Engineer: The target is bacterial dephospho-CoA kinase, with this sequence: MKIIGIGGMNGSGKDTVAKYLSEKFGFLNASATEMFLEELKKRGWPPDRESKRKLSAEWRREFGLGVIVDKGVELFNADPKKYKGLAVGSLRNPGEADRVHELGGIMLWVDAEPSIRYERIQKNLAERKGTHVEENKTFEEFLAEEKAEMKHSGDAATLSMGDVKARADITLDNSANVDSFKKTIEKALAAYL

The starting binder is a nanobody, numbered sequentially along its chain: QVQLVESGGGLVQTGDSLRLSCAASGRTSSIELMGWFRQAPGKERELVAAINKDETYIYYADFAKGRFTISRDNAKNMLYLRMSSLKPEDTAVYYCAAALVWIKDISASIFDYWGQGTQVTVSS

Computed backbone of the complex, before any changes:
Amino acid sequence: MKIIGIGGMNGSGKDTVAKYLSEKFGFLNASATEMFLEELKKRGWPPDRESKRKLSAEWRREFGLGVIVDKGVELFNADPKKYKGLAVGSLRNPGEADRVHELGGIMLWVDAEPSIRYERIQKNLAERKGTHVEENKTFEEFLAEEKAEMKHSGDAATLSMGDVKARADITLDNSANVDSFKKTIEKALAAYL
Amino acid sequence: QVQLVESGGGLVQTGDSLRLSCAASGRTSSIELMGWFRQAPGKERELVAAINKDETYIYYADFAKGRFTISRDNAKNMLYLRMSSLKPEDTAVYYCAAALVWIKDISASIFDYWGQGTQVTVSS
């Protein structure tokens, strides 16, 4: 089973990687975000940041630091002939990245220019329903929060995007258009696919 | 969307040093990897050295180790290649290149942007 874990900067378009792997290469697209939202709905919990934090902590206590990756593997194994591999998106915990590597997978990190990421986030807030995302922030506030999220903790159990990035085998830029990004994905993964 | 301009090439003697520079402009924050390639007449273009955005990964070809040093200044969007103990075999056009992806298995095919090249000629 080929496993590709995906992390990245907020607003980088990291979901495009898993979507493209699913559409073009027959991968199962297992989204951490969708897993959390589905479980919150089952529990009758609001889809807010505190509920996600609480659920994340509970799952890590009960199932370990690689719980999202392991749940993706379970989905794959429910019908293993259907898919050519597993893409696990939206990984924000370095313990998940370590789990990807333990299973013989690779980690991707997706980035884009901060101004472009900010604009994408603002546009998505205006267009989406039923999804909780960050409140309207100034660009300066956005940069300050990202800087804090990127600080290394040194602890695999602690949420740190900097520690996820440090575990990346491949880094990709998505500042341009989607067709350019698809070519970048194919170049980056040529030896693995 | 990225332009690369090399400078610093020229004619030198065996044993001399040169520093090549590459100025990057445009959407430079998207560059994940920069490198130097060279191409001698009748030969294939070959990787000389590469350095990623965070400077956590630096590569040198075997012929470059101990003689060449790659560095970058992200604030100025500059890439450098310091070449010392130059030999006639180092005679080539040297190209600056940039990629929107970093991977360990570096080849020319991953680079998206190329400079026009600068000639380095080492006389015997």

Analyst: All structures and binding outcomes here are computed predictions, not measurements.

Engineer: What does V101Q/I110Y/D112Q, in the binder's CDR3, do to the starting design?

Analyst: Predicted affinity falls sharply, and the variant cannot be placed reliably on the target. In the start, binder Val101 rests against target Leu172 and Ala188, Ile110 grazes target Lys187, and Asp112 forms a salt bridge with that lysine. The swaps put a polar group at a hydrophobic contact, add bulk and remove a charge. Any of these could matter, and the start remains the incumbent, our best design so far.

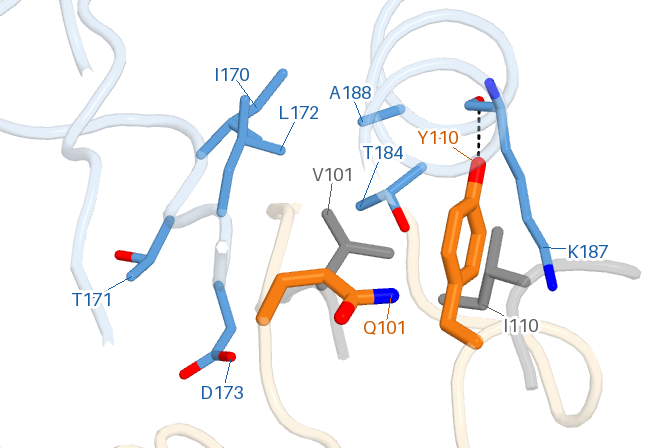
V101Q and I110Y near target Leu172, Lys187 and Ala188, with old side chains gray, new ones orange and target residues blue. In every panel, a dashed line is a polar contact in that particular model; the discussion ignores those that don't recur across predictions.

Engineer: How about L100F/I103L/D112S, in the same loop?

Analyst: Predicted binding is much weaker, with no dependable binding mode. The incumbent's Leu100 hydrogen-bonds backbone to backbone with target Asp173, and its Ile103 lies against Ile170, both on a target strand. Serine at 112 also gives up the charge that pairs with Lys187. Both variants so far remove that charge, which is suggestive, but neither isolates it.

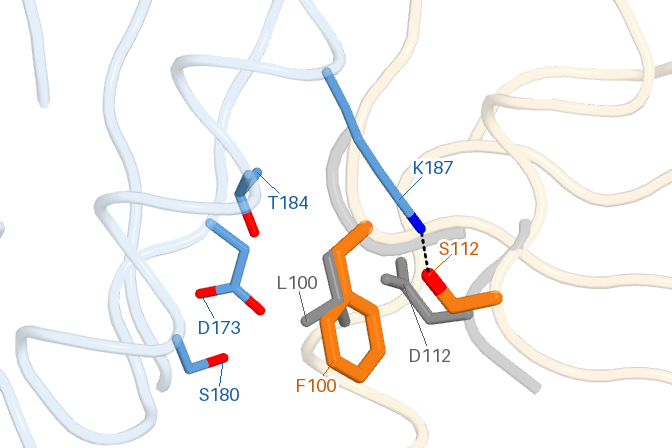
L100F and D112S with target Asp173, Ser180, Thr184 and Lys187.

Engineer: And I103L/S107R/A108D, also in CDR3?

Analyst: Predicted affinity rises, and this variant becomes the incumbent. Binder Leu103 keeps isoleucine's contact with target Ile170 and also reaches Ala188. Ser107 has no persistent partner, whereas Arg107 brushes target Lys187 and Ala190 on a helix. Position 108 makes no lasting contact either way. Elsewhere, binder Ser30 gains a hydrogen bond to target Ser175. Broader coverage of the helix may help, but no single swap can take the credit.

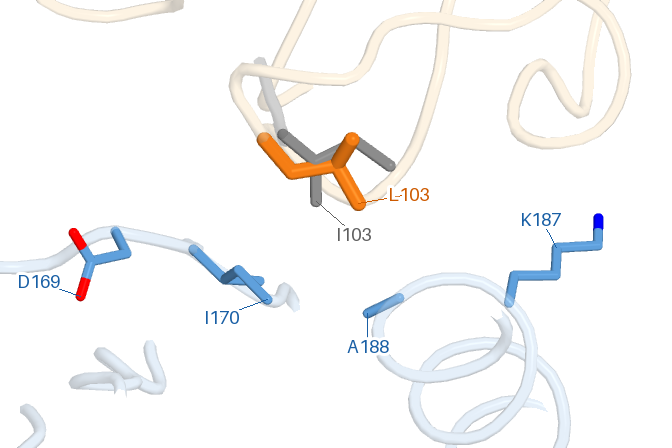
I103L with target Asp169, Ile170, Lys187 and Ala188.

Engineer: What happens with E55G in CDR2?

Analyst: Predicted affinity is essentially unchanged. Neither the binder's glutamate nor the glycine replacing it holds a contact with the target, so the side chain and its charge appear dispensable. The incumbent keeps Glu55.

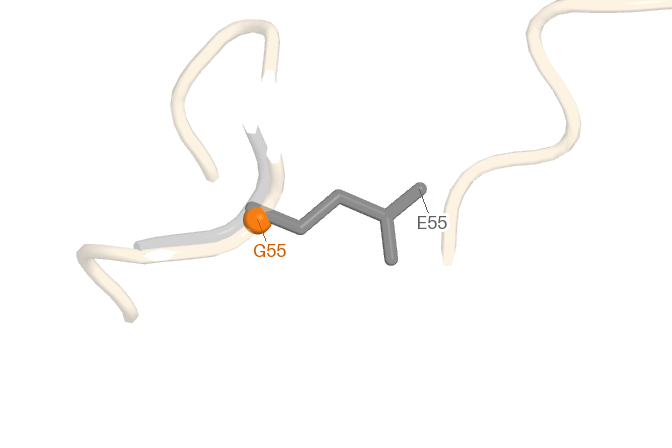
E55G, with no target residue near enough to draw.

Engineer: What about S30N in CDR1?

Analyst: That swap is expected to reduce affinity greatly, and it leaves the binder's position uncertain. The incumbent's Ser30 sits against target Asp173 and hydrogen-bonds to both it and Ser175. Asparagine can form hydrogen bonds too, but its longer, branched side chain may not fit where the small hydroxyl does. Serine stays.

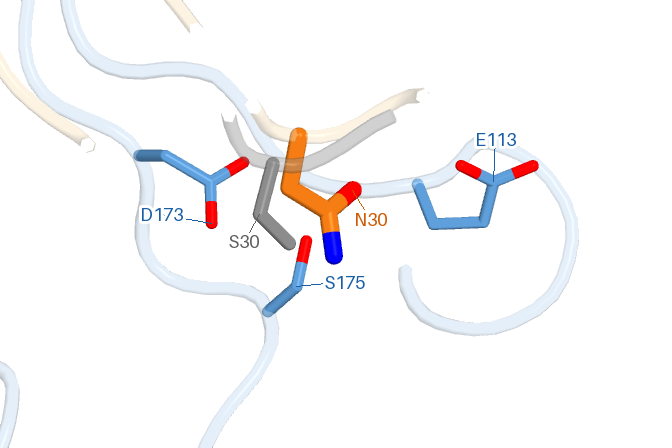
S30N with target Glu113, Asp173 and Ser175.

Engineer: How does K53T in CDR2 fare?

Analyst: Predicted binding is far weaker, and no convincing complex emerges. Binder Lys53 only skims target Asp111, so the contacts alone don't explain so large a drop. Its positive charge might ease the approach to this acidic patch, or it might support the loop's shape. The incumbent retains it.

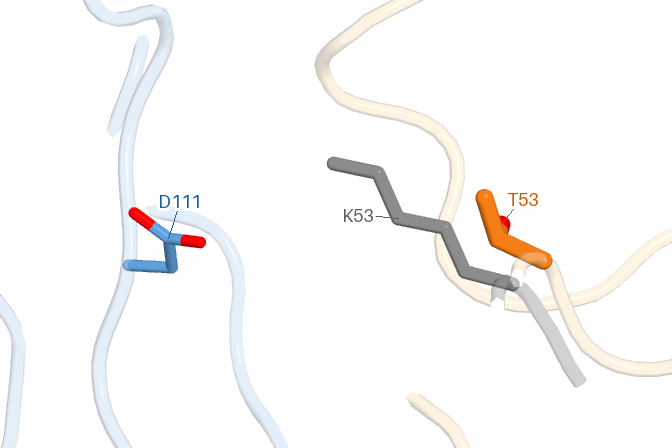
K53T beside target Asp111.

Engineer: Back in CDR1, what does S30K do?

Analyst: Predicted affinity drops steeply, with no trustworthy placement. Lysine might seem a natural partner for target Asp173, but it replaces the compact hydroxyl that bonds to Asp173 and Ser175. Taken with asparagine, this suggests that size and geometry count for more at binder position 30 than an opposite charge.

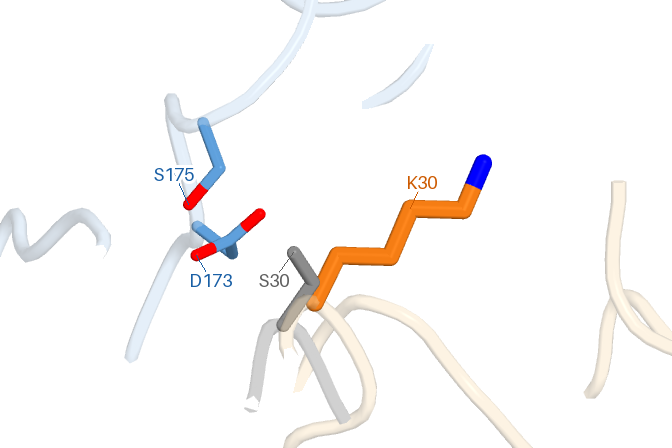
S30K with target Asp173 and Ser175.

Engineer: And E32T, in that same loop?

Analyst: It is expected to reduce affinity severely, and the docking becomes unreliable. Binder Glu32 lies close to target Asp111 and Asp173, so removing its negative charge could relieve repulsion. Yet it also leans on target Thr171 and hydrogen-bonds to it. Threonine may be too short to keep that link. Glu32 stays, despite its acidic neighbours.

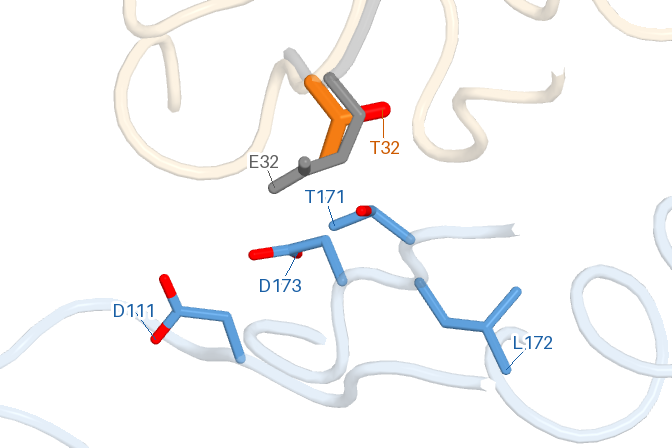
E32T with target Asp111, Thr171, Leu172 and Asp173.

Engineer: What comes of W102R in CDR3?

Analyst: Predicted binding is much weaker, without a well-defined complex. The incumbent's Trp102 covers target Asp169, Ile170 and Thr171, while its backbone hydrogen-bonds to that of Thr171. Arginine could in principle pair with Asp169, but it lacks the broad, rigid ring that probably steadies CDR3 along this strand. Tryptophan is kept.

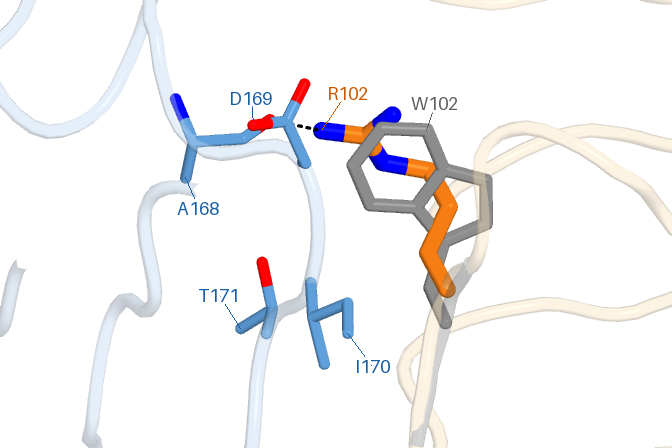
W102R with target Ala168, Asp169, Ile170 and Thr171.

Engineer: What about S109W, further along CDR3?

Analyst: Predicted affinity falls a long way, and the binder finds no settled position. Binder Ser109 has only a glancing contact with target Lys187, which doesn't account for the loss. A bulky ring may disturb the fold of the loop, though that is a guess. The incumbent stands.

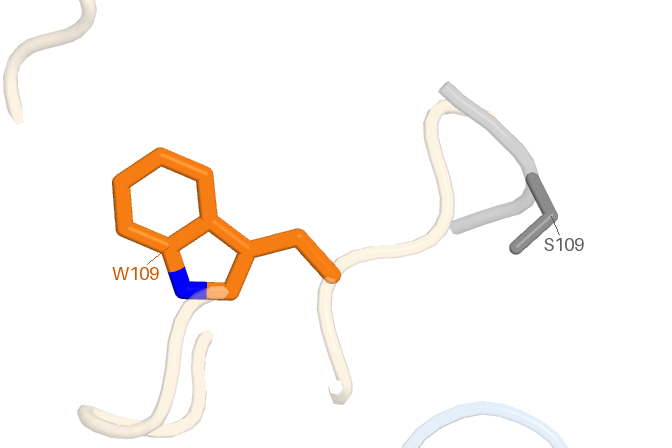
S109W, with the variant laid onto the earlier design's pose and no target residue near enough to draw.

Engineer: How does S29H/S30N/W102Y, spanning CDR1 and CDR3, compare?

Analyst: Predicted binding is far weaker, and the arrangement of the two proteins is unresolved. The variant replaces binder Ser29, which hydrogen-bonds to target Glu113, along with Ser30 and Trp102, both in contact with the target strand. S30N alone already causes a large predicted loss, so we learn little about histidine at 29 or tyrosine at 102. None is carried forward.

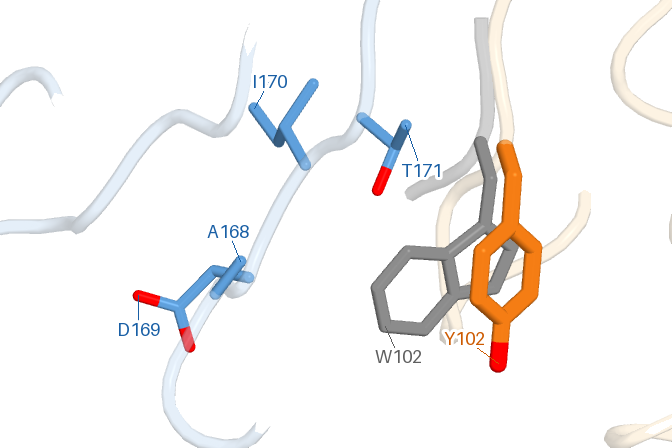
W102Y with target Ala168, Asp169, Ile170 and Thr171.

Engineer: And S30Y/L103F/D112E, across the same loops?

Analyst: Together they are expected to reduce affinity heavily, again with no credible docking. All three enlarge a binder side chain that is already engaged: Ser30 with target Asp173 and Ser175, Leu103 with Ile170 and Ala188, and Asp112 with Lys187. Tyrosine fits the pattern of larger residues faring poorly at 30, but the other swaps could contribute. The incumbent is unchanged.

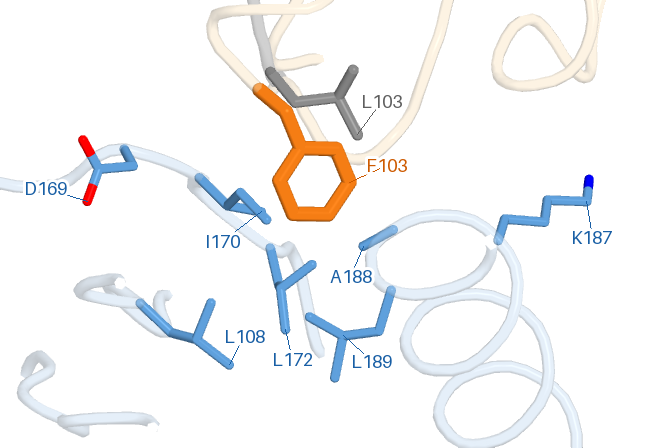
L103F, with the variant laid onto the earlier design's pose, near target Ile170, Leu172, Ala188 and Leu189.

Engineer: What does D54Q in CDR2 do?

Analyst: Predicted affinity falls. Binder Asp54 forms a salt bridge with Lys165 on a target helix. Glutamine still lies against that lysine but is neutral, so the loss probably reflects the missing charge pair. Aspartate stays.

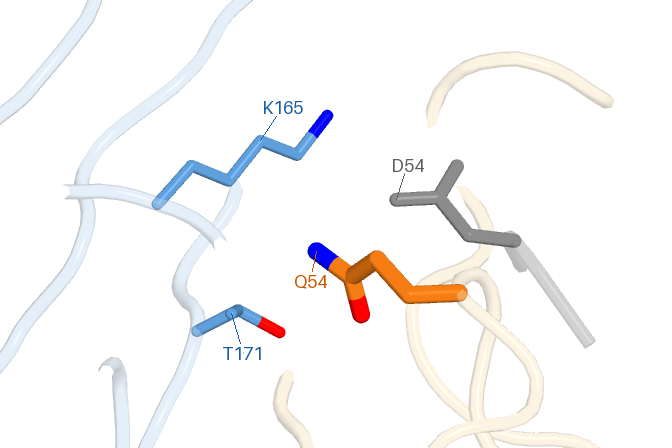
D54Q with target Lys165 and Thr171.

Engineer: What happens with V101A in CDR3?

Analyst: Predicted binding is stronger, making this the new incumbent. Binder Val101 presses against target Leu172, Thr184 and Ala188, where strand meets helix; alanine touches those and Thr171 only lightly. Binder Ile110 now settles against Ala188, while Leu103 loses that contact and Glu32 no longer leans on Thr171. Less packing at 101 doesn't obviously explain a gain, but a smaller side chain may let the loop seat more comfortably.

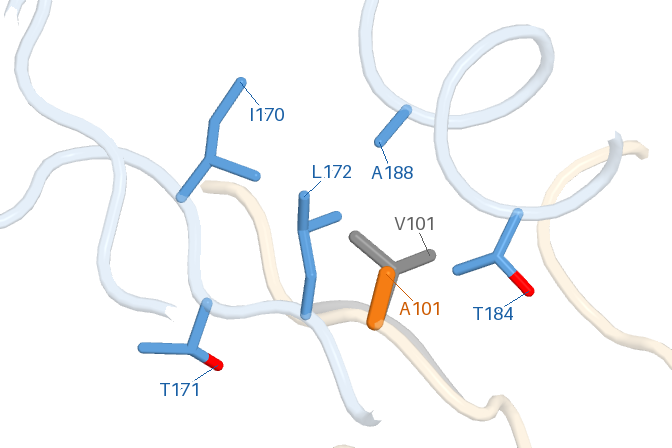
V101A with target Ile170, Thr171, Leu172, Thr184 and Ala188.

Engineer: How about S29Y in CDR1?

Analyst: Predicted affinity rises substantially, and this variant takes over as incumbent. Binder Ser29 contacts only target Glu113, with a hydrogen bond. Tyrosine spreads across Asp111, Ala112, Glu113 and Pro114, from the end of a strand through a loop to a helix, and hydrogen-bonds to Asp111 instead. The gain plausibly comes from a flat ring covering surface that serine cannot reach, while still supplying a hydrogen bond.

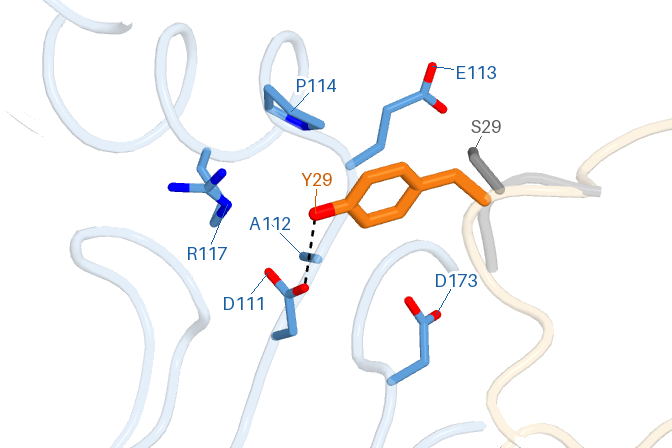
S29Y with target Asp111, Ala112, Glu113, Pro114, Arg117 and Asp173.

Engineer: What does A101F in CDR3 do?

Analyst: It is expected to reduce affinity greatly. Where alanine makes light contact, phenylalanine presses on target Leu172, Thr184, Lys187 and Ala188, and binder Ser109 gains a backbone hydrogen bond to Lys187. However, binder Arg27 loses its salt bridge to Glu113, Arg107 its hydrogen bond to the Lys187 backbone, and Ile110 its packing against Lys187. The ring seems to wedge the binder out of position. Alanine stays, and its lead over both valine and phenylalanine suggests that space is tight.

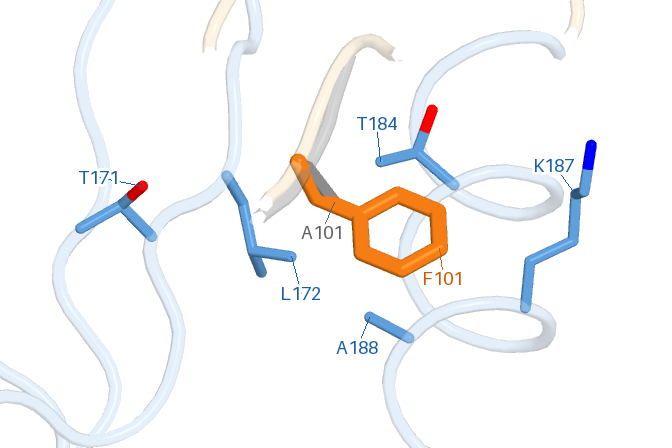
A101F with target Thr171, Leu172, Thr184, Lys187 and Ala188.

Engineer: And S109Q, in the same loop?

Analyst: Predicted binding is weaker, so the incumbent holds. Glutamine loses serine's faint touch on target Lys187, and contacts shift elsewhere. Binder Lys53 gains a salt bridge to Asp111, Lys104 bonds to the Ala166 backbone, and Glu32 rests on Thr171 but loses its hydrogen bond there. Trp102 leaves Asp169, and Arg107 loses its bond to the Lys187 backbone. With tryptophan also disfavored, serine at 109 may matter mainly for loop shape.

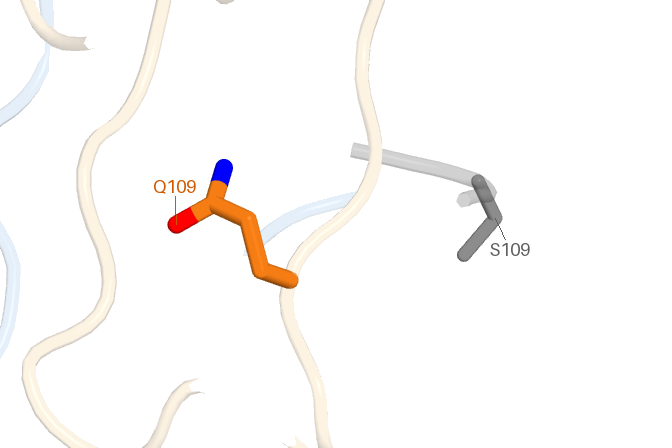
S109Q, with the old binder laid onto the new pose and no target residue near enough to draw.

Engineer: Which design comes out best overall?

Analyst: The one carrying S29Y/V101A/I103L/S107R/A108D. Its predicted binding is far stronger than the start's, and its interface is modelled with confidence. Its sequence is: QVQLVESGGGLVQTGDSLRLSCAASGRTYSIELMGWFRQAPGKERELVAAINKDETYIYYADFAKGRFTISRDNAKNMLYLRMSSLKPEDTAVYYCAAALAWLKDIRDSIFDYWGQGTQVTVSS

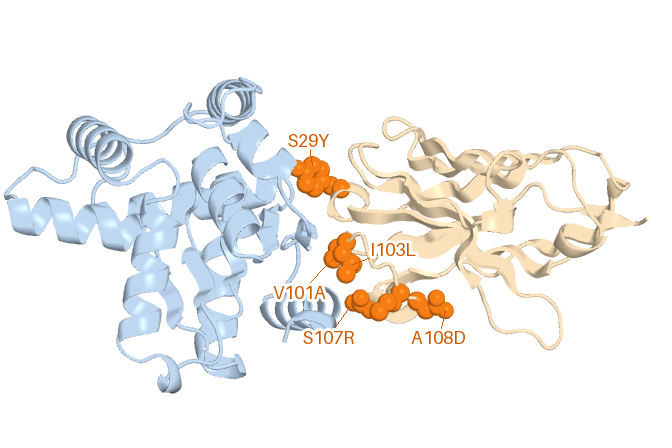
The whole final complex, with the target pale blue, the binder pale orange and side chains that differ from the start as orange spheres.

Engineer: So what does this target want from a binder?

Analyst: The predictions favor a CDR3 laid along the target strand from Ile170 to Asp173, held by backbone hydrogen bonds from binder Leu100 and Trp102. They favor tryptophan's broad ring at 102 and a small side chain at 101. Leu103 covers target Ile170, while Arg107 and Ile110 engage the helix around Lys187, though their individual contributions are not isolated.

In CDR1, they favor tyrosine at 29 over target Asp111 to Pro114, a compact serine at 30 for Asp173 and Ser175, and glutamate at 32 reaching Thr171. Salt bridges join binder Arg27 to target Glu113, Asp54 to Lys165 and Asp112 to Lys187; only Asp54 has support from a swap made at that position alone.

They disfavor bulk at binder positions 30, 101 and 109, arginine at 102, threonine at 32 or 53, and loss of the charge at 54. A faint contact does not make a residue safe to replace, and added size is predicted to pay where there appears to be open target surface to cover, as at 29.